User: My target is a PadR transcription regulator N-terminal domain-containing protein. How does the starting nanobody sit on it?

Target: MDDLTEMLKGTLEGCVLEIIGSEEIYGYAITRRLNELGFVDVIEGTVYTILLRLEKNGLVQVTKRPSEVGPPRKFYALNDAGRAELATFWAKWEYISSRINKLREGGE

Starting nanobody: QLQLVESGGGLVQAGGSLRLSCTASGSAPAMGWFRQGPGKEREFVAVILVPYDAPYYVDSVKGRFTISRDNAKNTLYLQMNSLKSEDTAVYYCAAGKGIRHDNMYWGKGTRVTVSS

Predicted starting complex, target first:
């Protein structure tokens, strides 16, 4: 678990973008999906830090919706810049992963 | 301020081909294409990571569209083959800078109409 942190550095934001890109969603639900996917050490505080950065960088639209209990929830969706950033993330991931796979396959 | 000017749109029959061009006033680390069909939201089409010449495409255009760049001319291309009526849209050139406060730079768009 802890060893994955260094390998996941820089990729967690892409995972959050992917989740937001599939539906309008709020921070706790994003955290839960990451945990269910197997990123069990990801906590709400980490996800909220990422969401603040996405908002500051103009990558998301934020809508406050009423909650039955407590204050309104912030829901996130990608705008055009956010969709471009998500596509850029996948381009980087495919570029890096294909090179690494070539080393394993043809490292003779 | 980065300026983007698209060209190459037009009327084409289904199954045909078009090549779109986007001339940029400077460079950006990523450039790409979006499109907006009649009555639809703007959608992502393709991006290229300029330093790596690494493309990425939306699934609906994979194998039919090719994004490329001519570094000497600061020009981005989109080669569109095997066009379908659902490809009818205004195509926008876009450039993103993740560090800058600007979300994206956009061209004015070029219209592509695919007739059956």
């Amino acid at each position: 678990m802890d060893d994955l942190t260094e390998m996941l550095k820089g990729t967690l934001e892409g995972c959050v973008l992917e989740i937001i890109g599939s539906e309008e969603i709020y921070g706790y639900a994003i955290t839960r999906r990451l945990n269910e996917l197997g990123f069990v050490d990801v906590i709400e505080g980490t996800v909220y830090t990422i969401l603040l950065r996405l908002e500051k960088n103009g990558l998301v639209q934020v809508t406050k919706r009423p909650s039955e209990v407590g204050p309104p929830r912030k829901f996130y969706a990608l705008n055009d810049a956010g969709r471009a950033e998500l596509a850029t993330f996948w381009a980087k991931w495919e570029y890096i992963s294909s090179r690494i796979n070539k080393l394993r396959e043809g490292g003779e | 301020q980065l300026q983007l000017v698209e060209s190459g749109g037009g009327l084409v029959q289904a199954g045909g081909s078009l090549r779109l061009s986007c001339t940029a006033s400077g460079s950006a680390p990523a450039m790409g294409w979006f499109r907006q069909g009649p009555g639809k939201e703007r959608e992502f089409v393709a991006v290229i990571l300029v330093p790596y010449d690494a493309p990425y495409y939306v699934d609906s255009v994979k194998g039919r569209f090719t994004i490329s760049r001519d570094n000497a001319k600061n020009t981005l291309y989109l080669q569109m083959n095997s066009l379908k009526s659902e490809d009818t849209a205004v195509y926008y050139c876009a450039a993103g800078k993740g560090i800058r406060h600007d979300n994206m730079y956009w061209g004015k768009g070029t219209r592509v109409t695919v007739s059956s």

Model: It lies along a helical stretch of the target. Every structure and outcome here is predicted, not measured. Numbering runs sequentially along each chain, with no antibody scheme.

At one end, binder R42 forms a salt bridge with target D80, which binder F34, M104 and W106 also touch. In the middle, binder F44 and V47 cover target A87. Further along, binder L49, Y52, A54 and Y56 meet the surface running to target Y95.

User: What is the verdict on binder substitutions L to M at position 49, Y to L at 52, Y to H at 56 and M to L at 104?

Model: Detrimental, by prediction. H56 gains a hydrogen bond to target E94, but M49 loses leucine's contact with target A91. Looser packing may contribute, though no substitution can be singled out.

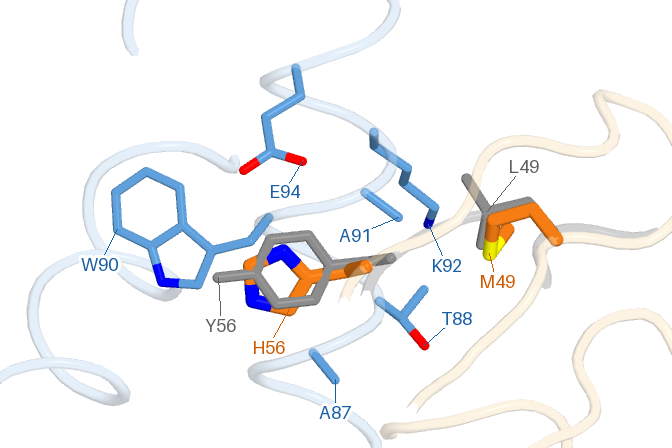
Y to H at 56 and L to M at 49 near target A91 and E94, with old side chains gray, new ones orange and target residues blue. Only one of the repeated predictions is pictured each time, with dashes for its possible hydrogen bonds; some don't hold up in repeat predictions, and the text doesn't count them.

User: Is it favourable to change L to Q at position 49, Y to F at 52, Y to L at 56 and M to K at 104?

Model: No, it is predicted to be strongly unfavourable. No reliable binding arrangement emerges. Polar Q49 and charged K104 may suit the target's alanines poorly.

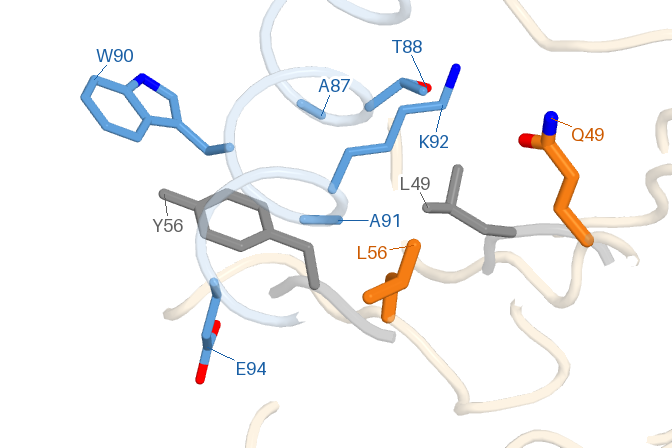
Y to L at 56 and L to Q at 49 near target T88, W90 and A91.

User: What is expected from N to K at position 103?

Model: Likely comparable binding, so the starting design stays. Lysine gives up asparagine's hydrogen bond to the target G58 backbone and its contact with A81, suggesting neither is essential.

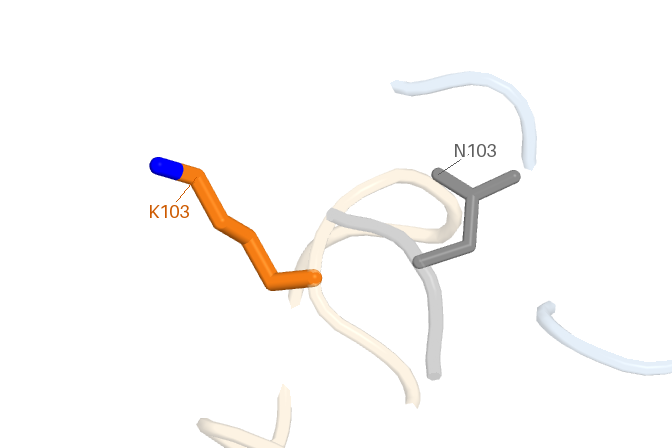
N to K at 103, with the old binder laid onto the new pose.

User: Would D to G at position 102 outcompete the running best?

Model: Yes, it is predicted to, and it becomes the running best. Aspartate has no stable partner, whereas G102 hydrogen-bonds to target N57, backbone to backbone. Glycine's flexibility may allow that approach.

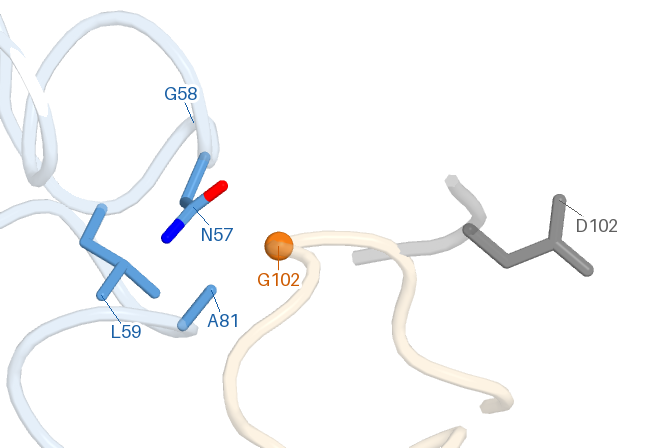
D to G at 102 near target N57 and G58, with the old binder laid onto the new pose.

User: Your verdict on L to G at position 49, Y to V at 52 and Y to R at 56?

Model: Severely detrimental in the prediction. The candidate has no dependable placement, plausibly because it strips away nonpolar bulk covering target A91 and Y95.

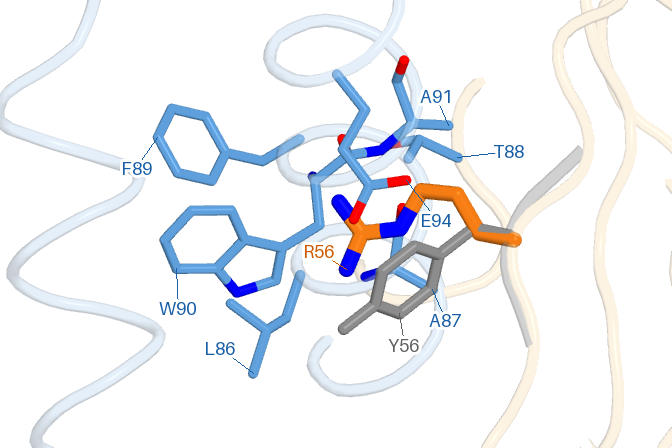
Y to R at 56 near target W90 and E94, with the variant laid onto the earlier pose.

User: Does binding benefit from Y to V at position 56, I to Y at 99, G to S at 102 and M to L at 104?

Model: No, predicted binding is far worse. The substitutions disturb Y56 against target W90, I99 against target E85 and G102 beside target N57, but the new contacts are too uncertain to assign blame.

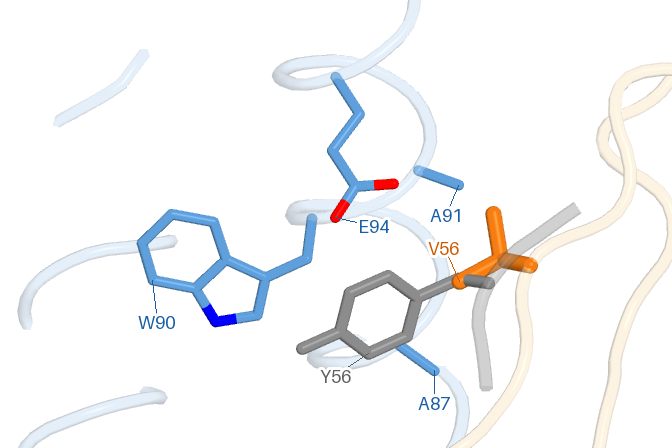
Y to V at 56 near target A87, W90, A91 and E94.

User: What should I expect from L to N at position 49, Y to W at 52, I to L at 99 and R to H at 100?

Model: Binding is expected to be greatly impaired. No convincing complex forms. Losing L49's packing or R100's salt bridge to target E13 could contribute.

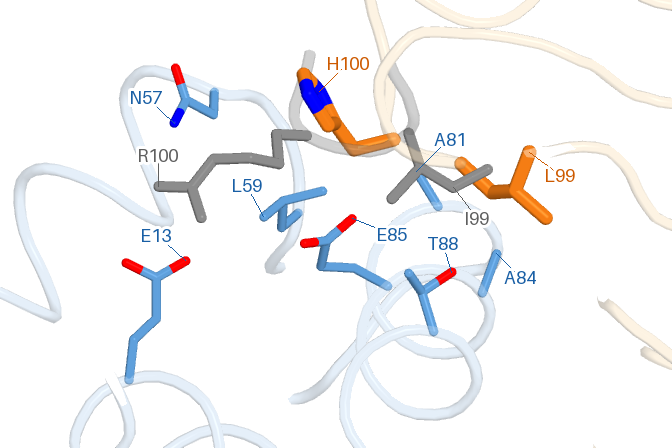
R to H at 100 and I to L at 99 near target E13 and E85.

User: Would P to T at position 55, G to R at 96 and H to K at 101 beat the running best?

Model: Yes, by prediction, and all three carry forward. Unlike glycine, R96 reaches target A84 and forms a salt bridge with E85. K101 turns a glancing contact with target N57 into a backbone hydrogen bond, while T55 stays peripheral. Charge pairing plausibly helps, but is not isolated.

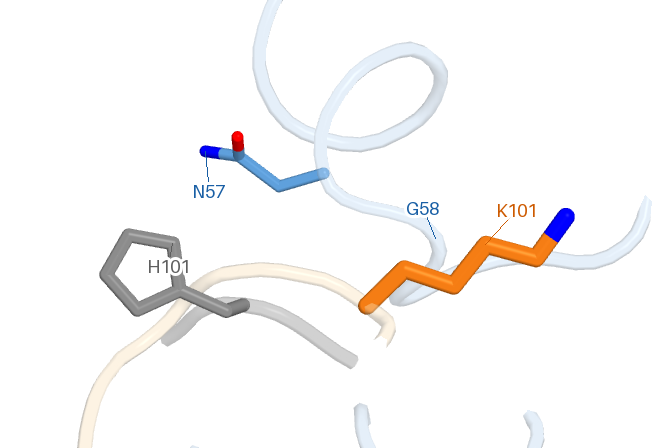
H to K at 101 near target N57 and G58.

User: How do you judge Y to H at position 52, Y to G at 56 and R to Q at 96?

Model: Very detrimental, as modelled. G56 only grazes target A91, abandoning the tyrosine's broad patch. Q96 hydrogen-bonds to the target A81 backbone but loses the salt bridge to E85. Both losses probably matter.

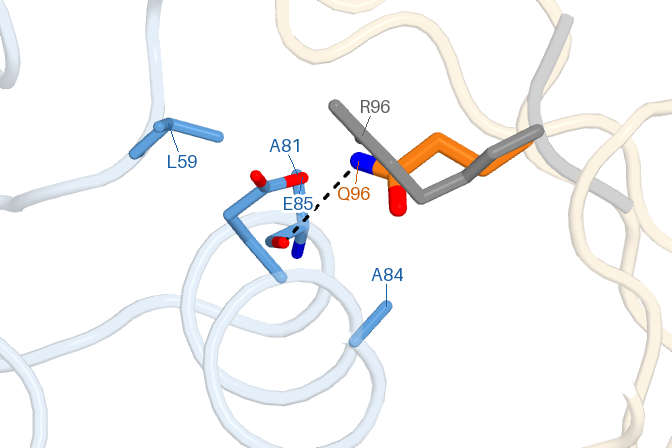
R to Q at 96 near target A81, A84 and E85.

User: Are A to L at position 30, Y to L at 52 and T to S at 55 favourable?

Model: No, they are predicted to be unfavourable. Positions 30 and 55 remain marginal, and K101 loses its bond to target N57. L52 still meets target Y95, perhaps less effectively than an aromatic ring.

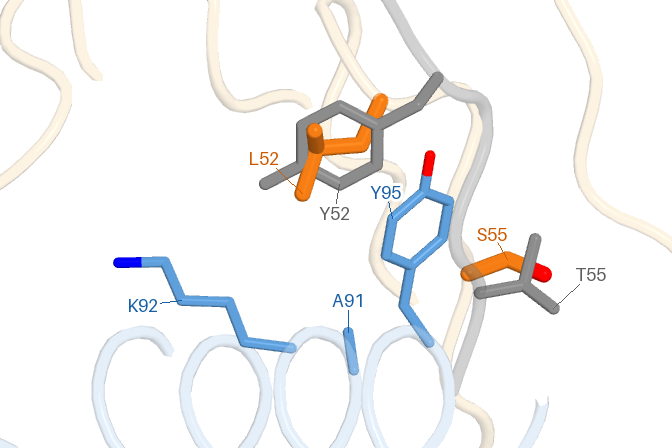
Y to L at 52 and T to S at 55 near target A91 and Y95.

User: What is the outlook for R to Q at position 100, N to K at 103 and M to L at 104?

Model: Expected binding is comparable, so none is kept. L104 preserves methionine's contacts. K101 trades its bond to target N57 for a salt bridge with target E85, possibly an even exchange.

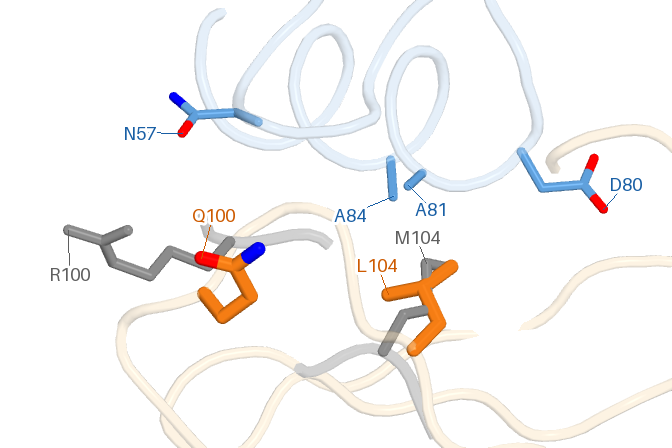
M to L at 104 and R to Q at 100 near target N57, D80 and A84.

User: Would V to Q at position 47, Y to I at 52, T to M at 55 and R to V at 96 outcompete the running best?

Model: No, this candidate is predicted to lose. Q47 adds hydrogen bonds to target T88 and the A84 backbone, but V96 cannot pair with target E85, and binder F34 and M104 leave target A84. The new bonds apparently do not compensate.

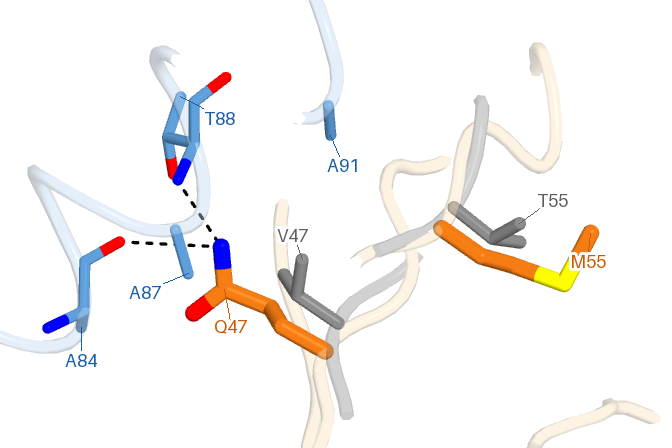
V to Q at 47 and T to M at 55 near target A84, T88 and A91.

User: And the verdict on G to E at position 98?

Model: Neutral by prediction, and not kept. Neither residue holds onto the target. Nearby, R100 replaces K101 in bonding to target N57, and R96 gains a hydrogen bond to target T88.

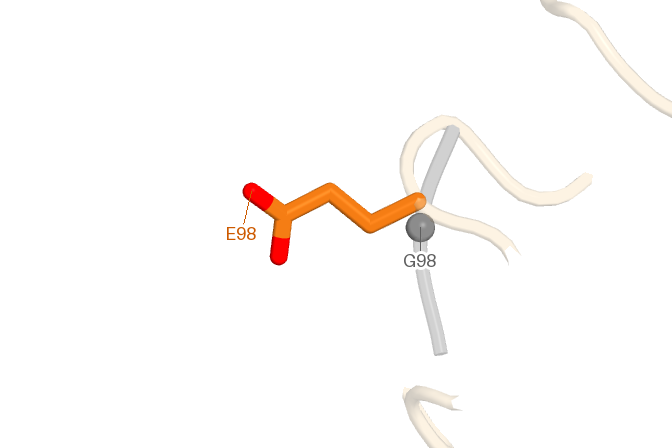
G to E at binder position 98.

User: Is D to G at position 53 favourable?

Model: It is predicted to be neither favourable nor harmful, so binder D53 stays. Neither residue engages the target steadily, which may explain the indifference.

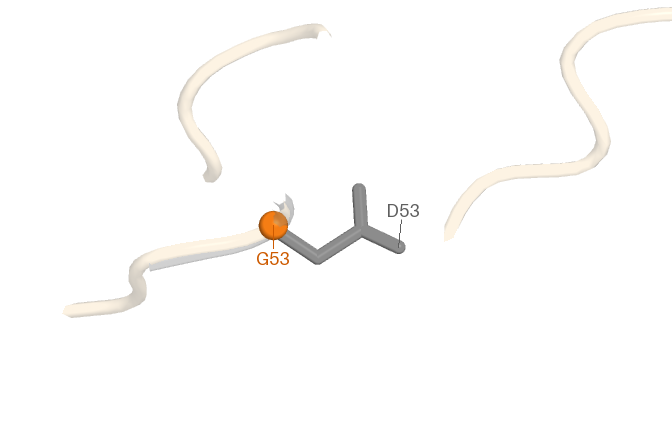
D to G at binder position 53.

User: What is expected from L to Q at position 49, Y to V at 56, R to I at 96 and R to H at 100?

Model: Much weaker predicted binding. The nanobody cannot be placed with confidence, perhaps because packing around target A91 and charge pairing with target E85 are disrupted together.

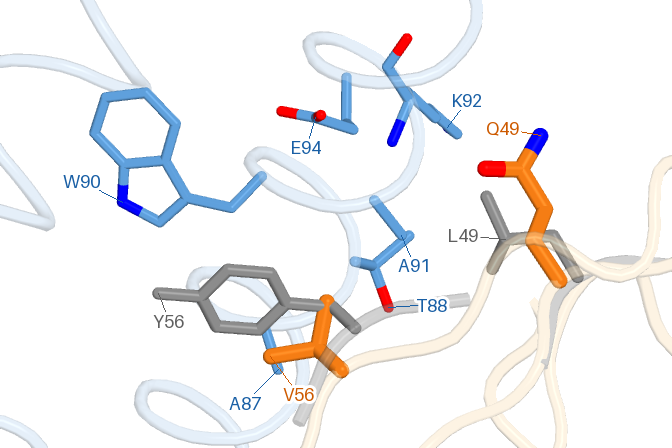
Y to V at 56 and L to Q at 49 near target W90, A91 and K92.

User: Would L to V at position 49 beat the running best?

Model: Plausibly not; they are evenly matched in the prediction, and leucine stays. Valine keeps target T88 but no longer reaches A91 or K92, so a smaller hydrophobic side chain seems sufficient.

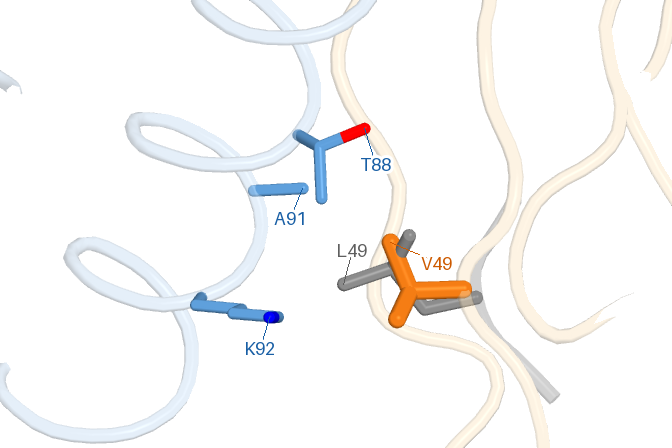
L to V at 49 near target T88, A91 and K92.

User: Your verdict on P to E at position 51, I to E at 99, R to Q at 100 and N to K at 103?

Model: Beneficial, as computed, making this the running best. None of the new residues makes a lasting contact, and I99's packing against target L59 and E85 disappears. However, binder R96 and K101 now lie against E85, and R96 hydrogen-bonds to target T88. The benefit may be indirect; the contacts do not settle its cause.

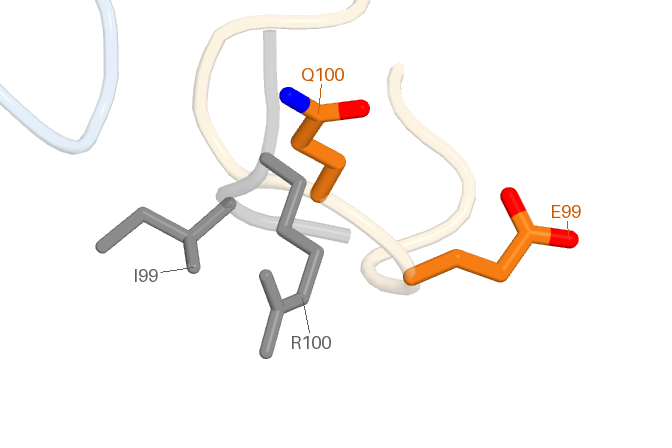
I to E at 99 and R to Q at 100, with the old binder laid onto the new pose.

User: Does M to L at position 104 favour binding?

Model: It is predicted to be neutral, so methionine stays. Leucine keeps target A81 and A84 and adds D80, while binder R96 loses target A84 and T88. Either nonpolar side chain appears to fit.

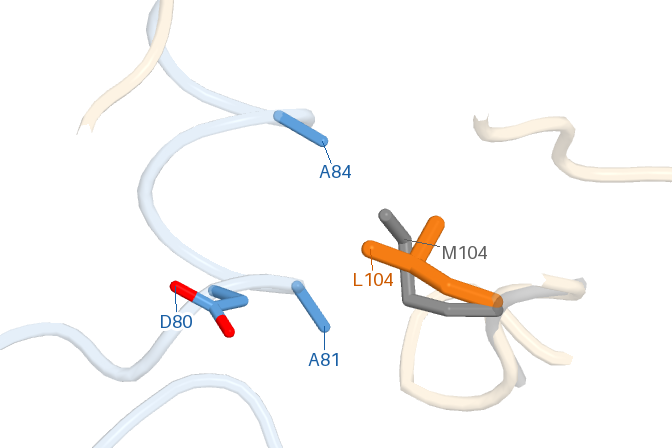
M to L at 104 near target D80, A81 and A84.

User: Which design is best overall, and what does this target want?

Model: The best design, predicted to bind far better than the start, is: QLQLVESGGGLVQAGGSLRLSCTASGSAPAMGWFRQGPGKEREFVAVILVEYDATYYVDSVKGRFTISRDNAKNTLYLQMNSLKSEDTAVYYCAARKGEQKGKMYWGKGTRVTVSS

It carries E51, T55, R96, E99, Q100, K101, G102 and K103.

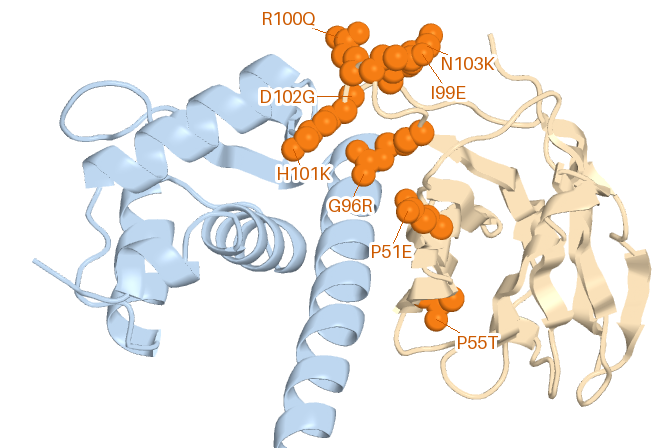
The final complex, with the target pale blue, the binder pale orange and side chains that differ from the start as orange spheres.

The predictions favour nonpolar cover for the target's alanine-rich helix: binder F34 and M104 over target A84, binder F44 and V47 over target A87, and binder L49 over target T88 and A91. Valine is tolerated at 49 and leucine at 104. They also favour keeping binder Y52 against target Y95 and binder Y56 against target W90. Every candidate replacing either tyrosine fares worse, although neither is ever changed alone.

Around that core, the predictions favour positive side chains facing the target's acids: binder R42 with target D80, binder R96 with target E85, and binder K101 with target E13 and E85. Glycine at 102, bonding to the target N57 backbone, is the only substitution predicted to help on its own.

They disfavour combinations that shrink the tyrosines, put glycine or a polar residue at 49, or remove R96, even when new hydrogen bonds appear in exchange.